# Minibinder design against an IS110 family transposase

Target, an IS110 family transposase: MSIKYSVGLDVASKKIDICMSVIDCNQKVTVVASTSFPNTLKGFQSMDEWIVKKKKLQEIPLVMCMEATGVYHENCALYFSEKKYAVSIILPNKAKHYLISLGLKSKNDSIDAKGLSKMGAEQCLELWQPMGKLYYELRQYTRQYQNLQDQKTVINNQLHALENSMYMSEMMINQQKAIIELIEEQLKELEKLMKNLINSDQVLKQKVDNICKIKGIALLSVSTIIAETNGFELFKNYKQLVSYAGFDVVERESGTSVGKTKISKKGNSRIRRALFMPAFLAIKYKEKPLVDLYERTFAKHGIKMKSYVAVQKKLLVLIYHIWKKNELYNPDYKKDSPEMNSEAIQDNSLKSGFSELQNYEKKEDNETKDKKKEKIHSHCEVA

Starting minibinder: MDEKLKKLFKRLMLKFSLFQLSYDEYEAEFQKDPKSGKLDKLYEKFNEFMKALDEFFDELEKRR

Computed backbone of the complex, before any changes:
């Protein structure tokens, strides 16, 4: 007697491999069918039709399972969630550990659609609760902002090199400057859209405001982090968040035998990018728990970048706890909290330096200079 | 008057942005070729940024 269908999806940039399995009352998992579809709206529509066709037993439930990559799965997950499918998004390490524990995968094997379908058939997975349209729209804004900022940086670098050339035409210089000006207008538009979107929800606004009280944490940084984590909905604890962001130190996995200095693991690099300037400023303004962490890590490894990555990780964990508790510098939290000391974050010593960075960037446009209001890092992006 | 500080800030922000791009390039190539020149370039851009950051904050301290 069949009791549940499970659809596993292996989502890549252009293609989705899909496998449907069914589990019976004796816990026997049988593959029903598998195929592939393009990772497009038309592909999702075809996939929906395929699922309906292959699901012979209408009365038993169906769950859909996909891995959280932070890159390609989101449109698919949103489409099927809006179609009222029960969708589960599984953290990469959880899926890998489950399948390894059953002897179905080695440590180095990728997770495929069949493996995900088996996991969804055998386990009662938590269903994904999308934040609806808000975090999806916010993520579109923060990702476009990063894309435009990267393009501006490339053009500025090229313009600088060309201005030092003996053969550079005035017309080409003016063309590049016109492109930069257009990008700057679009970046301002995106900042306004992000602010308006956050301000449209009072609970969200309060949570973002609380996090931005951490000196050196700008609206853009917070917006990026909450958008890329879908408001932290996937994570039961900070360790899952740290793994998702890719703050697991790679030294053990890739360079242990020869002492190689490998800093990154695959994860969400947009989160890591958002935390670089906050980490640098925390050290520059001598936030004691973060400086102590920096110095301890540097004494151990001799590598400045690893120390800053440790500071980034600590800041991310602090942001997560403030978000989950919806609290402003809660003293009770520090008793059993992660190694982040919330008392050091309540110190406003970082405010003046971050405000000065923000004020210098904006004062050419007759904007009000207010060091106490300028806790946001977004001005570190203006140049 | 404060043109020196404006120059330092603009240079700082450019060096930071170039560091971020080199970080993404390194991340993209990490799984394919850990010994590529991308790690060396990343540390070059990091050091240029750190120098610009120090220069900016040293100037800020002089004005306090």

All structures here are predictions, and every verdict on binding is computed from them rather than measured.

## Step 1: Met13→Leu and Met50→Leu

Met13, in the binder's first helix, only grazes target Met277. Met50, in the second helix, rests against target Phe280 and Tyr308.

Predicted binding is about the same, and the starting design remains the parent, the design on which the next changes are made. The pose shifts, leaving Leu13 without a steady contact, while Leu50 meets the same aromatic rings as the methionine. Either hydrophobic side chain seems to serve at position 50.

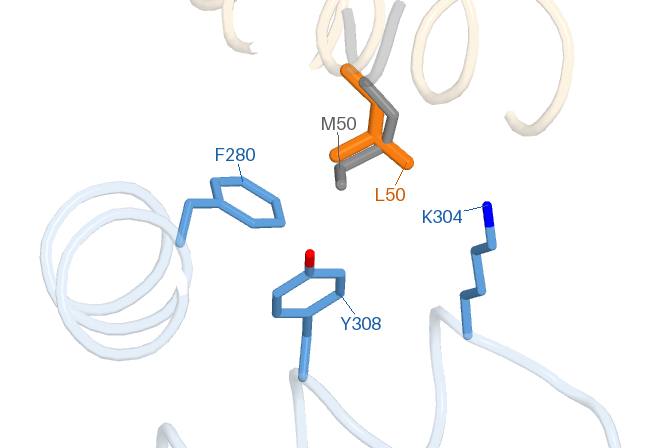
Met50→Leu beside target Phe280, Lys304 and Tyr308, with the old side chain in gray, the new one in orange and target residues in blue. Throughout, dashed lines are the polar contacts of just the one model drawn; the text counts only contacts that most of the models share.

## Step 2: Phe9→Tyr and Asp24→Ala

Both positions are in the first helix. Phe9 has no steady contact with the target. Asp24 forms a salt bridge with target Arg273 but also lies close to the like charge of target Asp150.

The pair is predicted to strengthen binding, and this design becomes the parent. Tyr9 still has no steady partner, and Ala24 only brushes Asp150 and Arg273. In the shifted pose, binder Leu21 reaches target Val154, and binder Tyr26 and Glu27 hydrogen-bond to the target's Ile263 backbone and Ser269, respectively. Relief of charge repulsion may outweigh the lost salt bridge, although neither change is tested alone.

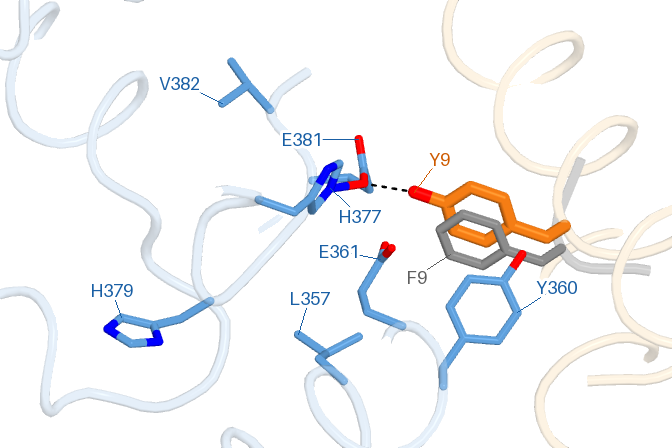
Phe9→Tyr, with target residues including Leu357, Tyr360 and Val382.

## Step 3: Phe16→Tyr and Leu53→Met

Phe16, in the first helix, lies against target Phe276 and Met277. Leu53, in the second, contacts target Phe280 and Lys284.

The calculation shows no real preference, so the parent stays. Tyr16 keeps only the Met277 contact, and Met53 trades Phe280 for Met277 while still touching Lys284. Both replacements retain a sizeable nonpolar surface, which probably suits this greasy patch about equally well.

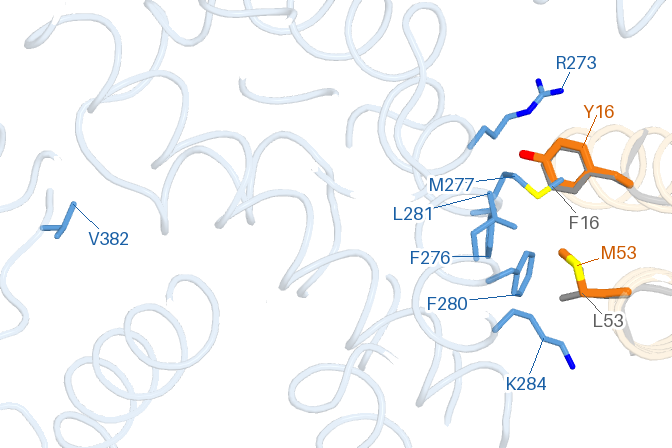
Phe16→Tyr and Leu53→Met, with target residues including Phe276, Met277, Phe280 and Lys284.

## Step 4: Tyr43→Phe and Phe57→Leu

In the second helix, Tyr43 touches target Lys260 and Met305 and hydrogen-bonds to the backbone of target Thr261. Further along, Phe57 sits against target Leu281, Lys284 and Tyr285.

The result is a large predicted loss, and both changes are dropped. The variant cannot be placed on the target with confidence, so its contacts are unknown. Phe43 lacks a hydrogen-bonding hydroxyl and Leu57 offers less surface than an aromatic ring; either could be responsible.

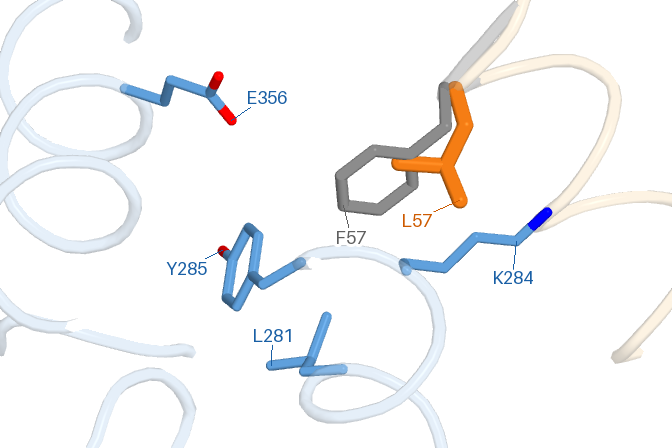
Phe57→Leu, overlaid on the parent's pose, with target Leu281, Lys284, Tyr285 and Glu356.

## Step 5: Ser17→Thr and Phe30→Trp

These changes enlarge two first-helix residues. Ser17 touches target Thr153, and Phe30 lies against target Lys262 and Lys265.

The predicted effect is negative, and the parent is kept. Thr17 adds a hydrogen bond to Thr153 and a contact with target Gln149, while Trp30 moves to target Lys266. Binder Leu60 picks up target Leu357, but binder Leu21 and Leu53 lose target Val154 and Phe280, respectively. The added bulk may nudge the binder off useful packing, at a cost the new hydrogen bond does not repay.

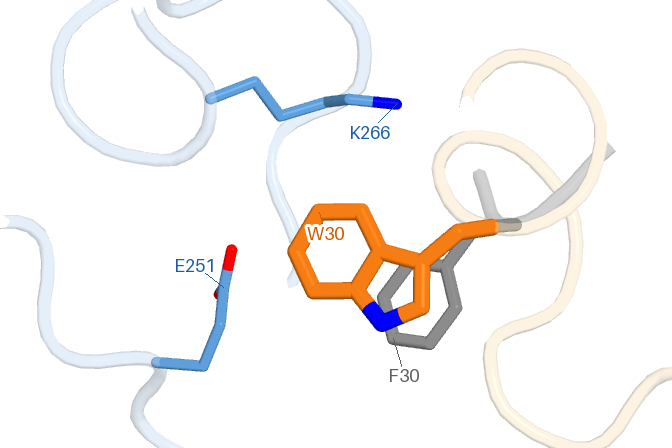
Phe30→Trp near target Glu251 and Lys266, with the parent overlaid on the variant's pose.

## Step 6: Asp2→Glu and Phe16→Ile

Asp2, in the loop at the binder's N-terminus, makes no steady target contact. Phe16 rests on target Phe276 and Met277.

This combination is strongly disfavored by the calculation and is not carried forward. No reliable pose emerges. Ile16 is the likelier cause, since the other change is conservative and has no contact to disrupt. With tyrosine tolerated in step 3, position 16 appears to need a ring, which a shorter, β-branched side chain cannot mimic.

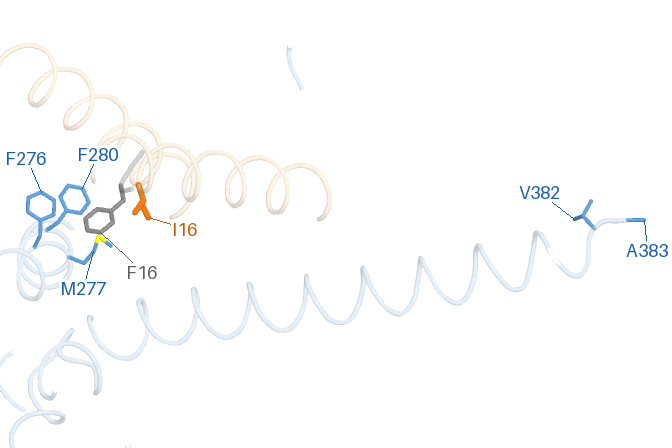
Phe16→Ile, with target residues including Phe276, Met277 and Phe280.

## Step 7: Leu21→Glu and Glu27→Tyr

On the first helix, Leu21 contacts target Asp150, Thr153 and Val154. Glu27 forms a salt bridge with target Arg272, hydrogen-bonds to target Ser269, and meets target Lys265 through packing and a backbone hydrogen bond.

These changes are predicted to weaken binding greatly, so the parent stands. Glu21 has no steady contact, and Tyr27 merely leans on Arg272. As the pose shifts, binder Leu18 leaves target Thr153, and binder Gln20 and Tyr26 lose hydrogen bonds to target Arg273 and Ile263. Both changes are plausible causes: one puts an acid near Asp150, and the other takes an acid away from Arg272.

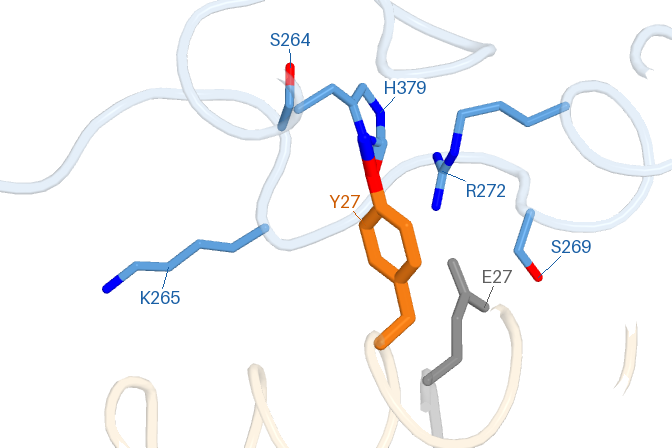
Glu27→Tyr, with target residues including Lys265, Ser269 and Arg272.

## Step 8: Glu27→Asp, Gln31→Arg and Leu53→Met

Glu27 engages target Lys265, Ser269 and Arg272. A helical turn away, Gln31 grazes Lys265, while Leu53 contacts target Phe280 and Lys284.

Predicted binding hardly moves, and the parent is retained. In a shifted pose, Asp27 lets go of Lys265 but keeps the Ser269 hydrogen bond and Arg272 salt bridge. Arg31 remains peripheral, and Met53 again meets target Met277 and Lys284. Charge seems to matter more than length at position 27.

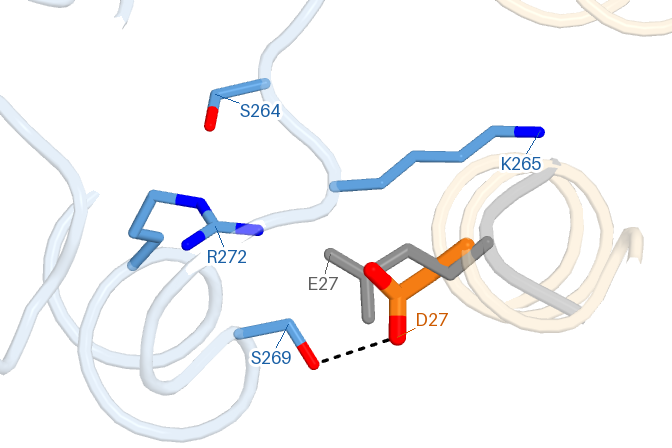
Glu27→Asp beside target Ser264, Lys265, Ser269 and Arg272.

## Step 9: Tyr26→Phe, Asp40→Glu and Phe49→Val

Tyr26, in the first helix, packs and hydrogen-bonds with target Ile263 and Lys265. In the second helix, Asp40 forms a salt bridge with target Lys260, and Phe49 covers target Met277 and Phe280.

The predicted effect is neutral, and none of these changes is kept. Phe26 and Glu40 have no steady contacts, and Val49 reaches only Phe280, though the shifted pose brings binder Tyr43 onto target Ile303. That so much can be given up suggests the contacts with the target's Lys260–Lys265 stretch contribute little.

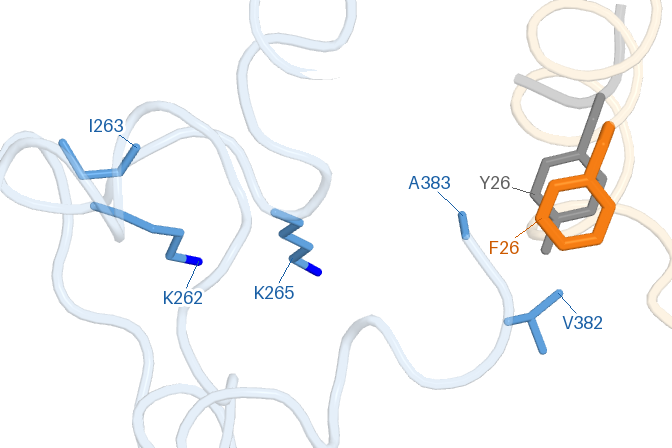
Tyr26→Phe, with target residues including Lys262, Ile263 and Lys265.

## Step 10: Phe16→Tyr and Tyr26→Phe

One ring gains a hydroxyl and another loses it. In the parent, Phe16 touches target Phe276 and Met277, and Tyr26 engages target Ile263 and Lys265.

There is no clear predicted gain or loss, so the parent continues. Tyr16 contacts target Phe276, Met277 and Phe280 and hydrogen-bonds to the Met277 backbone. Phe26 again disengages, while binder Glu27 and Leu53 lose target Ser269 and Phe280, respectively. These effects may cancel, but the similar results in steps 3 and 9 suggest that neither hydroxyl matters much.

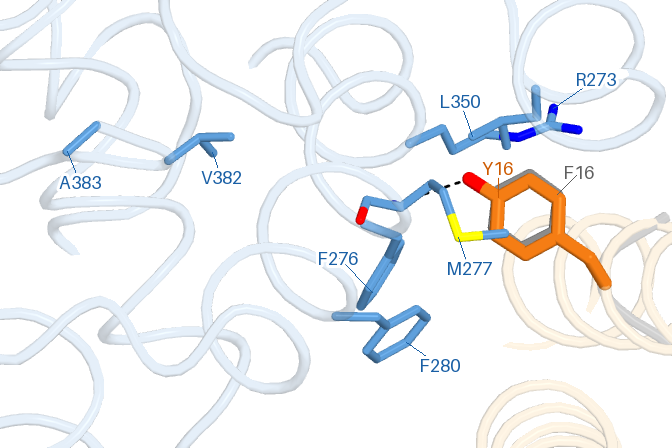
Phe16→Tyr, with target residues including Arg273, Phe276, Met277 and Phe280.

## Step 11: Leu12→Trp and Phe49→Val

Leu12, in the first helix, has no steady target contact. Phe49, in the second, lies on target Met277 and Phe280.

The calculation favors this pair, which gives the new parent. Trp12 reaches target Met277, Leu281 and Ile376, while Val49 keeps Phe280. The pose shifts so that binder Tyr23 and Phe30 meet target Met305, with Phe30 also touching target Lys306. In exchange, binder Leu21 leaves target Val154, and Tyr23 loses its contacts with target Arg272 and Arg273.

Val49 brought no predicted gain among the changes of step 9, which points toward the indole of Trp12 covering more hydrophobic surface. The smaller valine may make room for it, so the two could work together.

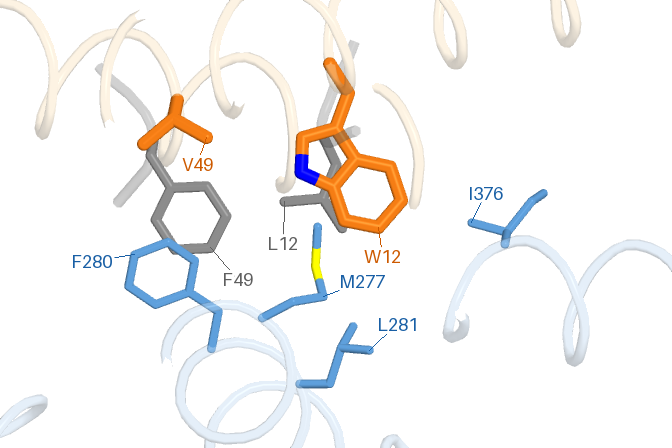
Leu12→Trp and Phe49→Val with target Met277, Phe280, Leu281 and Ile376.

## Step 12: Leu53→Ser and Phe56→Leu

Both residues are in the second helix. Leu53 now only skims target Phe280 and Leu281, and Phe56 contacts target Ile376.

A predicted loss follows, and the step 11 design stays as parent. Ser53 just brushes target Lys284, and Leu56 has no steady contact. Binder Leu21 and Tyr23 recover the contacts lost in step 11, but binder Phe19 leaves target Phe280, and binder Tyr23 and Phe30 leave target Met305. Shrinking both side chains, and making one polar, probably undermines the hydrophobic face.

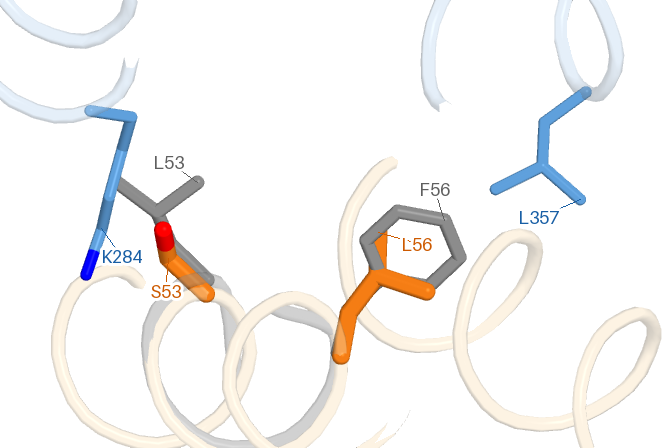
Leu53→Ser and Phe56→Leu near target Lys284 and Leu357, with the parent overlaid on the variant's pose.

## Step 13: Tyr9→Met, Pro34→Ile and Arg64→Lys

In the current parent, Tyr9 rests on target Ile376 and Val382. Pro34, in the loop between the helices, touches target Ile303 and Lys306. The C-terminal Arg64 has no steady partner.

The set is predicted to weaken binding and is discarded. None of the new residues holds a steady contact, and binder Lys35 slips off Ile303. Binder Tyr23 regains target Arg272 and Arg273, and binder Glu27 regains target Ser269. Proline's rigidity may help present the loop to the target, but the lost ring at position 9 could matter as well.

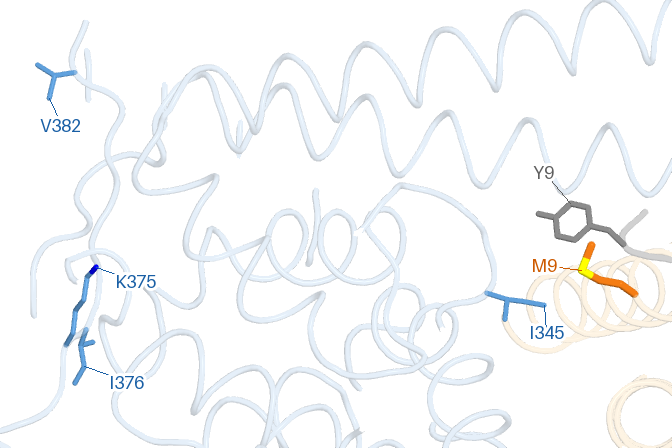
Tyr9→Met with target Ile345, Lys375, Ile376 and Val382.

## Step 14: Ser17→Gly, Glu27→Asp and Leu53→Met

Ser17 touches and hydrogen-bonds to target Thr153, Glu27 forms a salt bridge with target Arg272, and Leu53 skims target Phe280 and Leu281.

The predicted effect is positive, and all three changes are kept. Gly17 makes only a glancing contact with Thr153, Asp27 preserves the salt bridge, and Met53 settles against target Phe280 and Lys284. In the shifted pose, binder Leu18 reaches target Asn157, and binder Tyr23 hydrogen-bonds to Arg272 and contacts target Arg273.

Glycine may let the helix sit closer, consistent with the predicted loss when threonine was tried in step 5. Asp27 and Met53 were part of a neutral set in step 8, but on a different parent, so Gly17 cannot take sole credit.

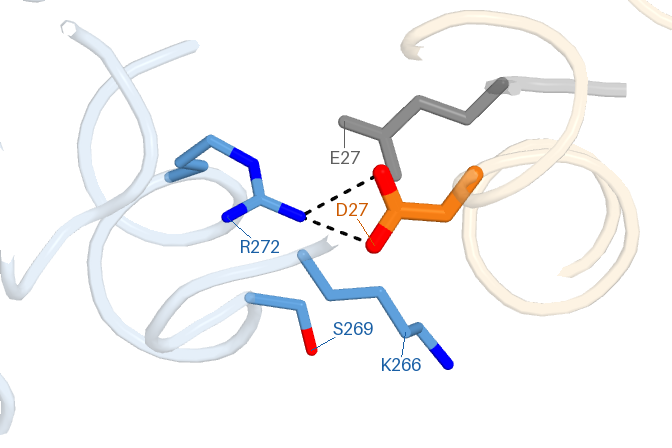
Glu27→Asp beside target Lys266, Ser269 and Arg272.

## The resulting design

The best design overall comes from step 14: MDEKLKKLYKRWMLKFGLFQLSYAEYDAEFQKDPKSGKLDKLYEKFNEVMKAMDEFFDELEKRR

It carries Phe9→Tyr, Leu12→Trp, Ser17→Gly, Asp24→Ala, Glu27→Asp, Phe49→Val and Leu53→Met. The calculation favors it over the starting design by a wide margin and models its interface with confidence.

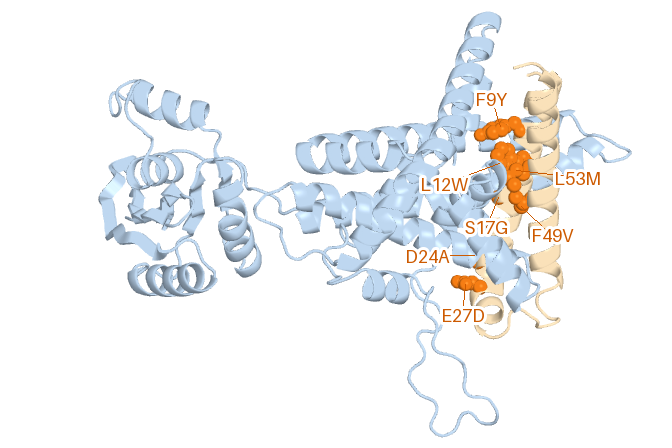
The final complex, with the target in pale blue, the binder in pale orange and the side chains that differ from the start as orange spheres.

## What this target wants from a binder

The predictions favor broad hydrophobic coverage of target Phe276, Met277, Phe280, Leu281, Met305 and Tyr308. Binder Trp12, Phe16, Phe19, Tyr23, Phe30, Tyr43, Phe46 and Phe57 supply the rings, supported by Val49, Met50 and Met53. Position 16 accepts phenylalanine or tyrosine, and positions 50 and 53 accept leucine or methionine. Binder Pro34 and Lys35 extend the interface to target Ile303.

Around target Asp150 and Thr153, the favored designs have leucine at binder positions 18 and 21 and small, uncharged residues at 17 and 24. They keep an acid at 27 for target Arg272, along with Gln20, which hydrogen-bonds to target Arg273, and Asp54, which pairs with target Lys284.

The predictions argue against acids near target Asp150, replacing the rings at binder positions 16 and 57, a small polar residue at 53, extra bulk at 17 and 30, and removing Tyr9, Pro34 or the Tyr43 hydroxyl. Each of these was tested alongside other changes, so its individual effect remains an inference.